Engineer: What is the starting design, and how does it sit on its target?

Analyst: It is a nanobody against a domain of a PDZ domain-containing protein from Ideonella sakaiensis. Every structure and outcome here comes from computer prediction, with no laboratory measurement behind it.

Engineer: The target sequence is: MGVDTGLLVAQASGPAAAAGISQGDVLLSINGAPAGNIDEVRAAVAKADKTVAVLIWRDGNKIFVPVRLG

The starting nanobody, numbered sequentially along its chain, is: EVQLLESGGGLVQPGGSLRLSCAASGRTSSIKLMGWFRQAPGKGREFVATIIWSGGSTYYGDSVKGRFTISRDNSKNTAYLQMNSLRAEDTAVYYCAATDEVLRNIYSTSGYDYWGQGTQVTVSS

Predicted complex (target, then binder):
């Protein structure tokens, strides 16, 4: 359902890794907007100031992860 | 640039098995995901399976789960699709696909940047 429309994390680095996001997580939304493609994610990150609220799917659970950008 | 070449397709009876190979060449060190789609006559490309190249985690379409196994050999830059318990509805052209991006919708063709030419699998008595 929502998992099959999200973005699989094949590798995590930088702020995402620091926030605890890892390989195999599925990114479902960023700041409440569905994450349909990498360009939407990049746009949301570019628009954000300090943090983004990321919703991920991990091991059957939806988890909110705050990611500090800088 | 990455080039993908599929092999191993053919004619097989229902209940039989085939193993497909997809050899990658070019900038292969950048590959993050590699997988398979298939296209039956008159249909769009359907997700079959994907593997995360570095960690080896695998993902399957519902119609093939339990019957097909994706694997890889990093030393040969090759992904394999072992297809068991084949059925008539598995008849399709099978395409290898790959991306060098770390964040993609693996179930959609738009998630993959590189594609092979396809190999025909026909399941018929």
């Amino acid at each position: 359902m929502g998992v099959d429309t999200g973005l699989l994390v094949a590798q995590a680095s930088g702020p995402a890794a620091a926030a605890g996001i890892s390989q195999g997580d599925v990114l479902l939304s960023i700041n409440g907007a569905p994450a349909g493609n990498i360009d939407e994610v990049r746009a949301a990150v570019a628009k954000a100031d300090k943090t983004v609220a990321v919703l991920i799917w991990r091991d059957g659970n939806k988890i909110f992860v705050p990611v500090r950008l800088g | 640039e990455v080039q993908l070449l599929e092999s191993g397709g053919g004619l097989v009876q229902p209940g039989g098995s085939l193993r497909l190979s997809c050899a990658a060449s070019g900038r292969t060190s950048s590959i993050k995901l590699m997988g398979w789609f298939r296209q039956a006559p008159g249909k769009g490309r359907e997700f079959v399976a994907t593997i995360i190249w570095s960690g080896g985690s695998t993902y399957y379409g519902d119609s093939v789960k339990g019957r097909f196994t994706i694997s890889r050999d990093n030393s040969k830059n090759t992904a394999y699709l072992q297809m068991n318990s084949l059925r008539a509805e598995d008849t399709a052209v099978y395409y290898c696909a790959a991306t060098d991006e770390v964040l993609r919708n693996i179930y959609s063709t738009s998630g993959y940047d590189y594609w092979g030419q396809g190999t025909q699998v026909t399941v018929s008595s």

Analyst: The binder's CDR3 runs alongside a target strand, with V102 and R104 making backbone hydrogen bonds to the target's A10 and L8. Between them, L103 nestles among hydrophobic target side chains. CDR1 touches the target's A10, while CDR2 covers L8, A10 and Q23, with the binder's S54 hydrogen bonding to Q23.

Engineer: The starting design is our first reference. In CDR1, L33 rests against the target's A10. Should I expect L33H to boost binding?

Analyst: No, expect a steep decline. The variant has no reliable predicted pose. A polar ring is probably a poor substitute for leucine against alanine's methyl group.

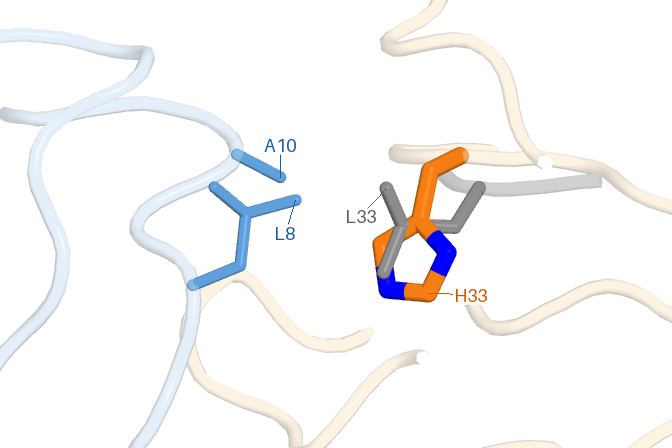
L33H near the target's L8 and A10, with the old side chain gray, the new one orange and target residues blue. Each close-up shows one of several predicted models, with close polar atoms joined by dashes; the description keeps to bonds found in a majority of the models.

Engineer: The binder's L103 touches the target's L7, V9, L27, I38 and V41, and I106 touches L8. Would you expect L103T+I106V to help engagement?

Analyst: No, it should hinder it severely, and no convincing complex emerges. Both side chains shrink, and threonine brings a hydroxyl into a greasy pocket. That looks costly, though the two effects cannot be separated.

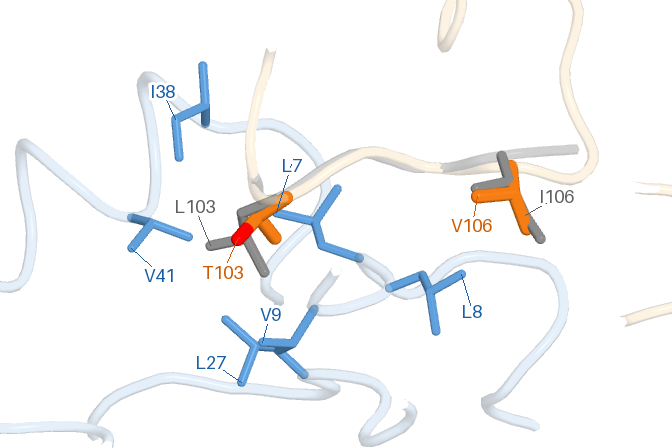
L103T+I106V with the target's L7, L8, V9, L27, I38 and V41.

Engineer: I52 in CDR2 contacts the target's L8, A10 and Q23. Does I52Y weaken or strengthen the association?

Analyst: It is predicted to weaken it greatly, leaving the binder's placement uncertain. The space between those target residues may suit isoleucine's compact, branched shape and be unable to take a tyrosine ring.

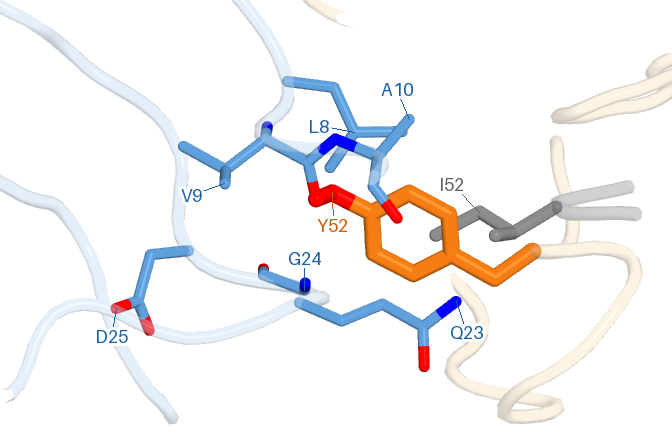
I52Y near the target's L8, A10, Q23 and G24.

Engineer: The binder's Y59 lies on the target's L8, L103 fills the pocket, and Y107 touches D4. Is Y59H+L103V+Y107R an improvement or a regression?

Analyst: A large predicted regression, with no dependable pose. Valine is hydrophobic but shorter than leucine, so it may leave the pocket underfilled. Either of the other edits could also contribute.

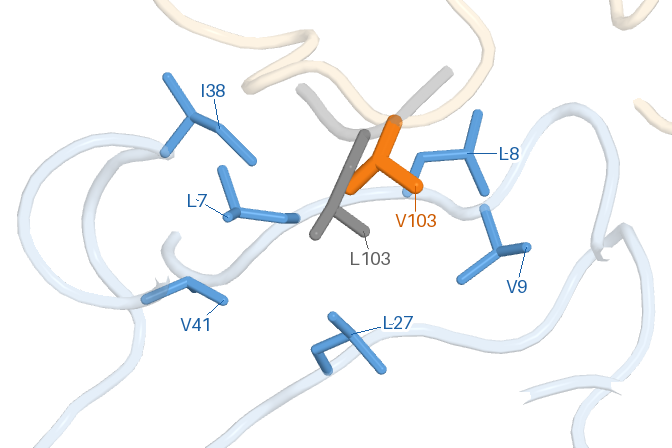
L103V among the target's L7, V9, L27, I38 and V41.

Engineer: The binder's I52 and Y59 both meet the target's L8, while V102 bonds to A10's backbone and touches Q11. Should I expect I52L+Y59R+V102I to boost binding?

Analyst: No, expect a sharp drop, with the docking unresolved. Leucine branches differently from isoleucine, and arginine replaces an aromatic face with a charged chain. Either might disturb the cover over L8, but no edit is isolated.

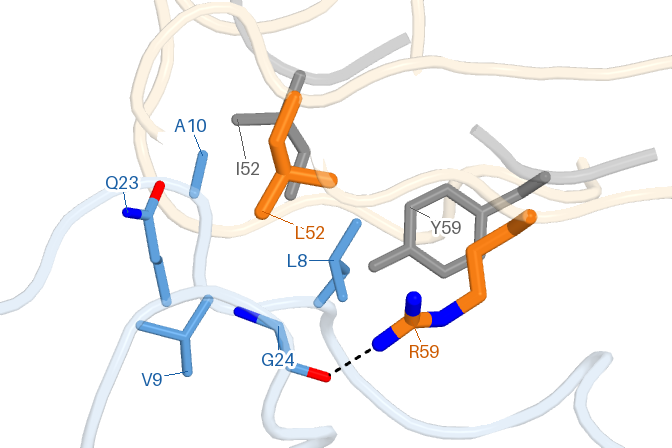
I52L+Y59R near the target's L8, A10, Q23 and G24.

Engineer: S57 in CDR2 only grazes the target's Q23. Would you expect S57H to help the binder engage?

Analyst: No, predicted engagement seems unaffected. Histidine does settle against Q23, but a contact at the rim apparently adds little by itself. The reference keeps serine.

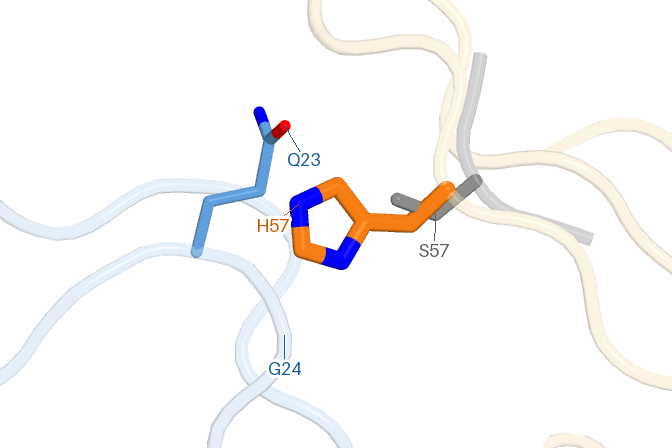
S57H beside the target's Q23 and G24.

Engineer: In CDR3, I106 touches the target's L8 and Y107 touches D4. Does I106W+Y107R weaken or strengthen the association?

Analyst: It strengthens it in the prediction, and this becomes the reference. W106 spreads across the target's M1, L8 and V26, while R107 stays against D4. The binder's L33 also reaches L8, and Y59 reaches M1. The broad indole plausibly buries more hydrophobic surface, and a positive charge suits the nearby aspartate, although the credit belongs to the pair.

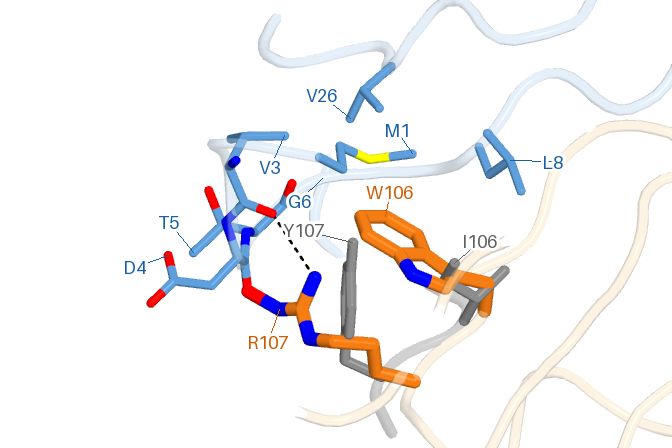
I106W+Y107R with the target's M1, D4, L8 and V26.

Engineer: The binder's K32 brushes the target's A10 and Q11, N105 brushes G6, L7 and G36, and R107 lies against D4. Is K32T+N105L+R107Y an improvement or a regression?

Analyst: A severe regression is predicted, and no pose is trustworthy. Tyrosine at 107 was compatible with the starting pose, so its return seems an incomplete explanation. The light contacts at 32 and 105 do not explain the result either.

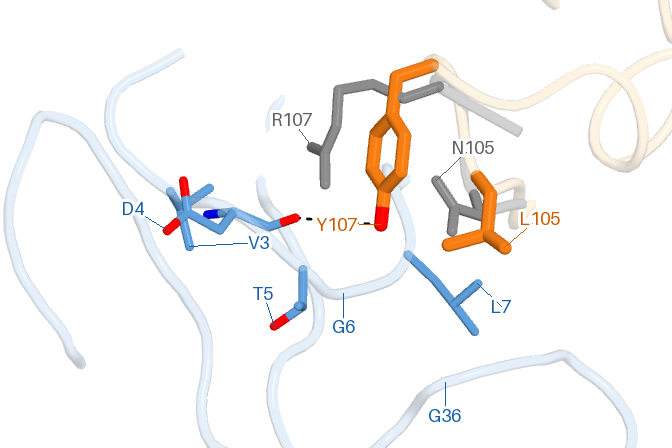
R107Y+N105L near the target's D4, G6, L7 and G36.

Engineer: The binder's I52 meets the target's L8, A10 and Q23, W106 covers M1, L8 and V26, and R107 meets D4. Should I expect I52H+W106I+R107D to boost binding?

Analyst: No, expect a heavy loss, with no credible binding mode. This puts a polar ring at 52, gives up the tryptophan surface and sets a negative charge near D4. Any of these could hurt.

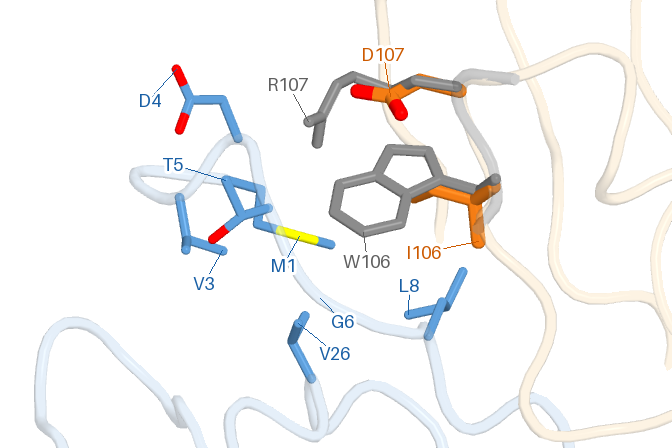
W106I+R107D laid onto the earlier design's pose, near the target's M1, D4, L8 and V26.

Engineer: With the binder's I52 against the target's L8, A10 and Q23, and L103 in the pocket, would you expect I52W+L103Y to help engagement?

Analyst: No, it should hinder it badly, and the binder finds no settled position. Both edits put large rings where aliphatic side chains fit, so crowding at either site is a reasonable guess.

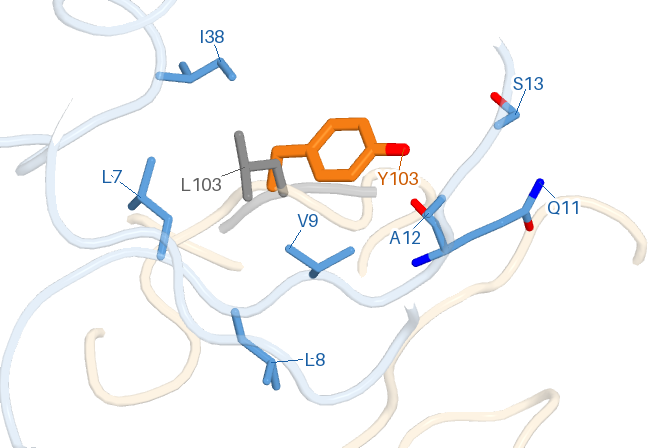
L103Y laid onto the earlier design's pose, near the target's L7, V9 and I38.

Engineer: The binder's V102 bonds to the target's A10 backbone and touches Q11, and R107 touches D4. Does V102I+R107Q weaken or strengthen the association?

Analyst: The prediction is that it weakens it. I102 keeps valine's contacts, and Q107 hydrogen bonds to the D4 backbone. Losing the positive charge near D4 may outweigh that bond, or the extra bulk beside Q11 may be unwelcome.

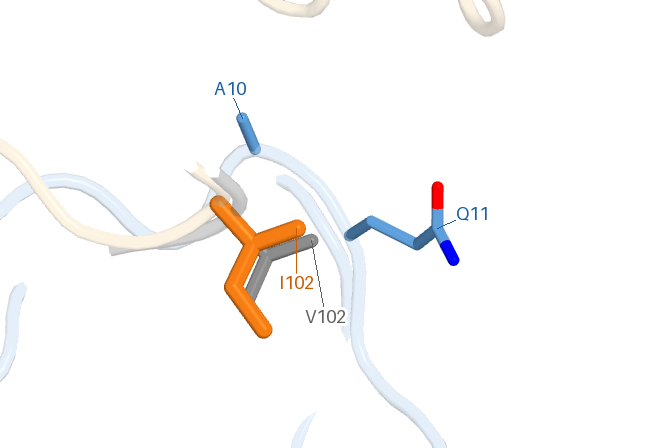
V102I beside the target's A10 and Q11.

Engineer: The binder's L103 occupies the pocket, and R104 pairs with the backbone of the target's L8. Is L103M+R104D an improvement or a regression?

Analyst: A major predicted regression, without a reliable pose. Methionine may fit the pocket less snugly, and aspartate generally favors strand geometry poorly. Which matters more remains open.

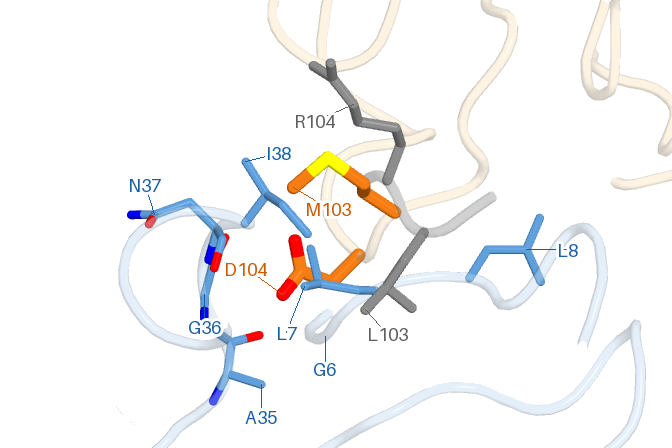
L103M+R104D laid onto the earlier design's pose, near the target's L7, L8 and I38.

Engineer: The binder's I52 still contacts the target's L8, A10 and Q23, and Y59 now contacts M1 and L8. Should I expect I52F+Y59F to boost binding?

Analyst: No, expect a large decline, with the complex poorly defined. Phenylalanine at 52 echoes the tyrosine result and suggests a problem of shape even without a hydroxyl. Removing Y59's hydroxyl might cost something too.

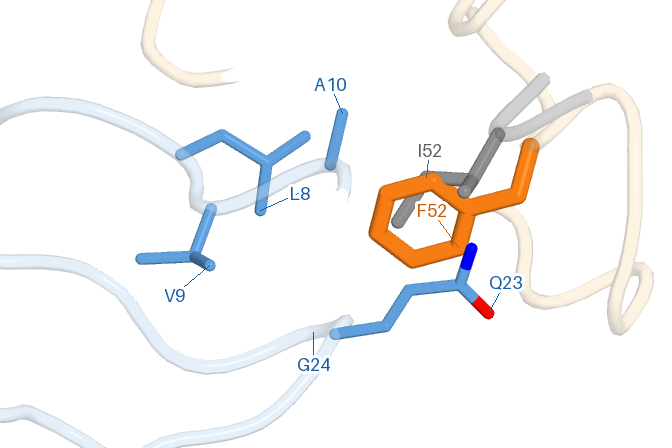
I52F near the target's L8, A10, Q23 and G24.

Engineer: G55 in CDR2 hydrogen bonds through its backbone to the target's Q23. Would you expect G55S to help the binder engage?

Analyst: No, engagement looks about the same in the prediction. The bond gives way to a glancing contact with Q23, which suggests it is dispensable. Glycine stays in the reference.

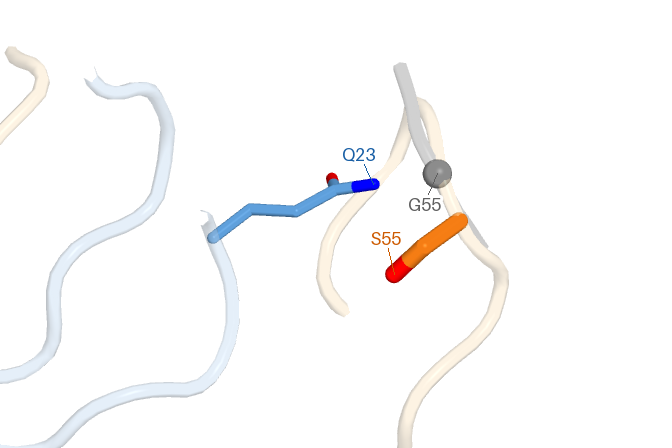
G55S beside the target's Q23.

Engineer: The binder's N105 makes only light contact with the target's G6, L7 and G36. Does N105V weaken or strengthen the association?

Analyst: It is expected to weaken it. Valine sits against L7, but the binder's Y59 loses touch with M1. Asparagine can adopt backbone shapes that valine resists, so it may help shape CDR3. That would also fit the earlier variant containing N105L.

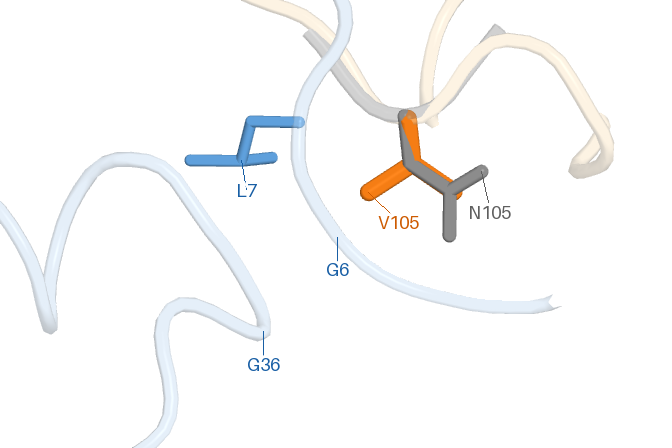
N105V near the target's G6, L7 and G36.

Engineer: The binder's G55 and R104 both bond through their backbones, to the target's Q23 and L8 respectively. Is G55D+R104G an improvement or a regression?

Analyst: Neither; it is predicted to perform on par, so the reference stands. D55 touches and hydrogen bonds to Q23, and G104 keeps the L8 backbone bond. The binder's E101 and R107 form salt bridges with the target's R42 and D4, and V102 adds a backbone bond to Q11, while L33 loses A10. These changes may offset one another, but arginine at 104 seems unnecessary for the pairing.

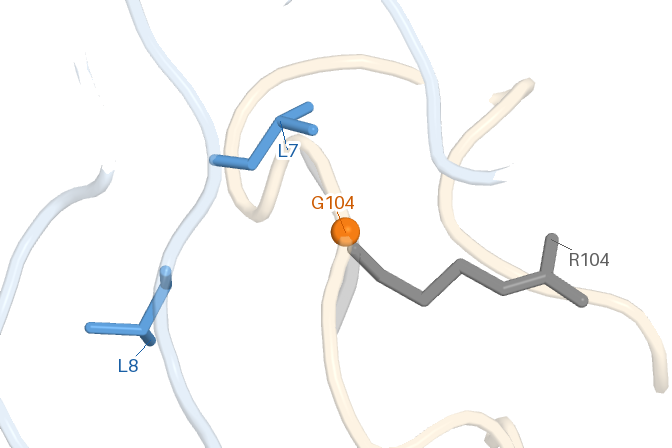
R104G alongside the target's L7 and L8.

Engineer: The binder's G55 bonds to the target's Q23, S57 has no consistent contact, and V102 bonds to A10 and touches Q11. Should I expect G55S+S57H+V102S to boost binding?

Analyst: Yes, a boost is likely, and all three edits enter the reference. S55 rests on Q23 and H57 on G24. S102 keeps valine's contacts and adds a backbone bond to Q11, perhaps because a small polar residue lets the strands close up. G55S and S57H were each neutral alone, which points toward V102S or a combined effect, but V102S is never tested alone.

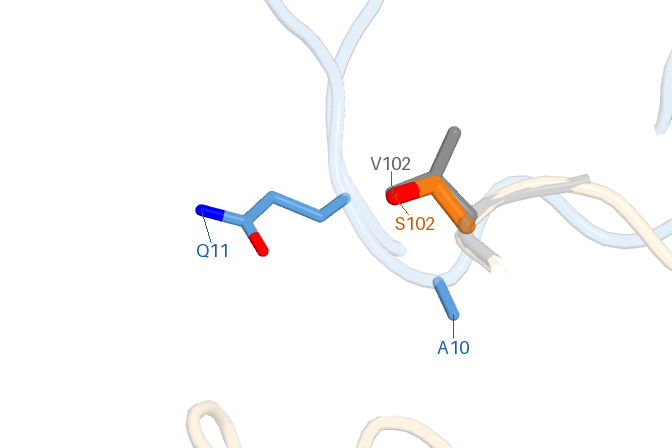
V102S beside the target's A10 and Q11.

Engineer: K32 in CDR1 now leans on the target's Q11. Would you expect K32R to help engagement?

Analyst: No, it should make little difference, and lysine stays. Arginine only skims A10 and Q11, while contact with the target's T5 passes from the binder's W106 to R107. Either long, positive side chain seems acceptable at this edge.

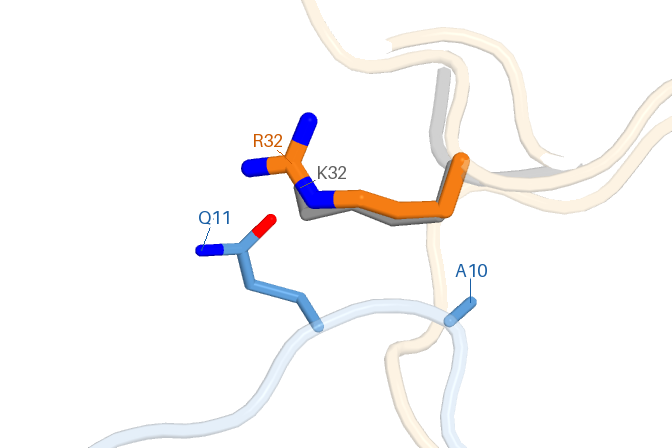
K32R near the target's A10 and Q11.

Engineer: The binder's R104 holds the target's L8 through a backbone bond. Does R104M weaken or strengthen the association?

Analyst: It is predicted to strengthen it, making this the new reference. M104 keeps the bond and also lays its side chain against L8. An uncharged, flexible chain probably suits that leucine better than arginine does. This is a single edit, so the gain can be assigned to it.

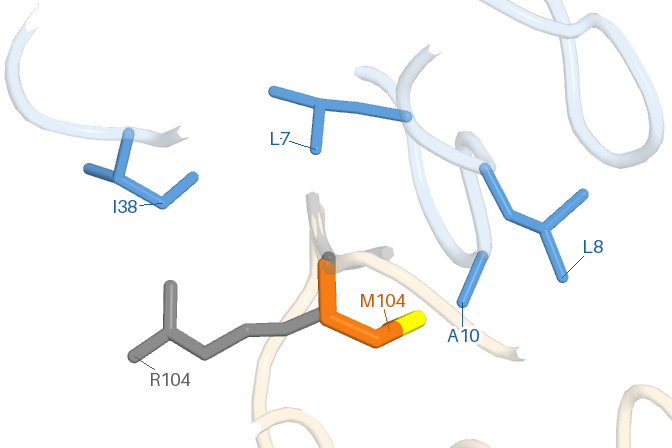
R104M with the target's L7, L8, A10 and I38.

Engineer: Which design comes out best overall?

Analyst: The one carrying G55S+S57H+V102S+R104M+I106W+Y107R. Its interface is confidently modelled, and it is predicted to bind far better than the start.

Its sequence is: EVQLLESGGGLVQPGGSLRLSCAASGRTSSIKLMGWFRQAPGKGREFVATIIWSSGHTYYGDSVKGRFTISRDNSKNTAYLQMNSLRAEDTAVYYCAATDESLMNWRSTSGYDYWGQGTQVTVSS

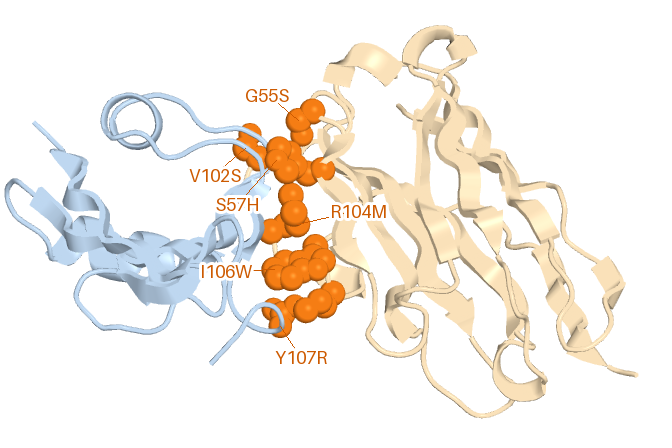
The whole final complex, with the target pale blue, the binder pale orange and side chains that differ from the start as orange spheres.

Engineer: What does this target want from a binder?

Analyst: The predictions favor a CDR3 that pairs with the target's backbone at L8, A10 and Q11, with a small serine at binder position 102 and a hydrophobic methionine at 104. Between them, L103 reaches the target's L7, V9, L27 and I38. Every variant replacing that leucine fares much worse, though always alongside other edits.

They also favor nonpolar cover over the target's L8, supplied by the binder's L33, I52, Y59, M104 and W106. The tryptophan extends to V3, T5, L7 and V26, while its positive neighbor R107 lies against D4 and bonds to the backbones of D4 and G6. At the rim, the binder's S54 bonds to Q23 and Y59 to the backbone of G24, and positions 55 and 57 tolerate some polar variation.

The clearest things to avoid, on these predictions, are histidine at 33, tyrosine at 52 and valine at 105. Combined edits also argue against other replacements at 52, resizing the side chain at 103 and giving up the positive charge at 107.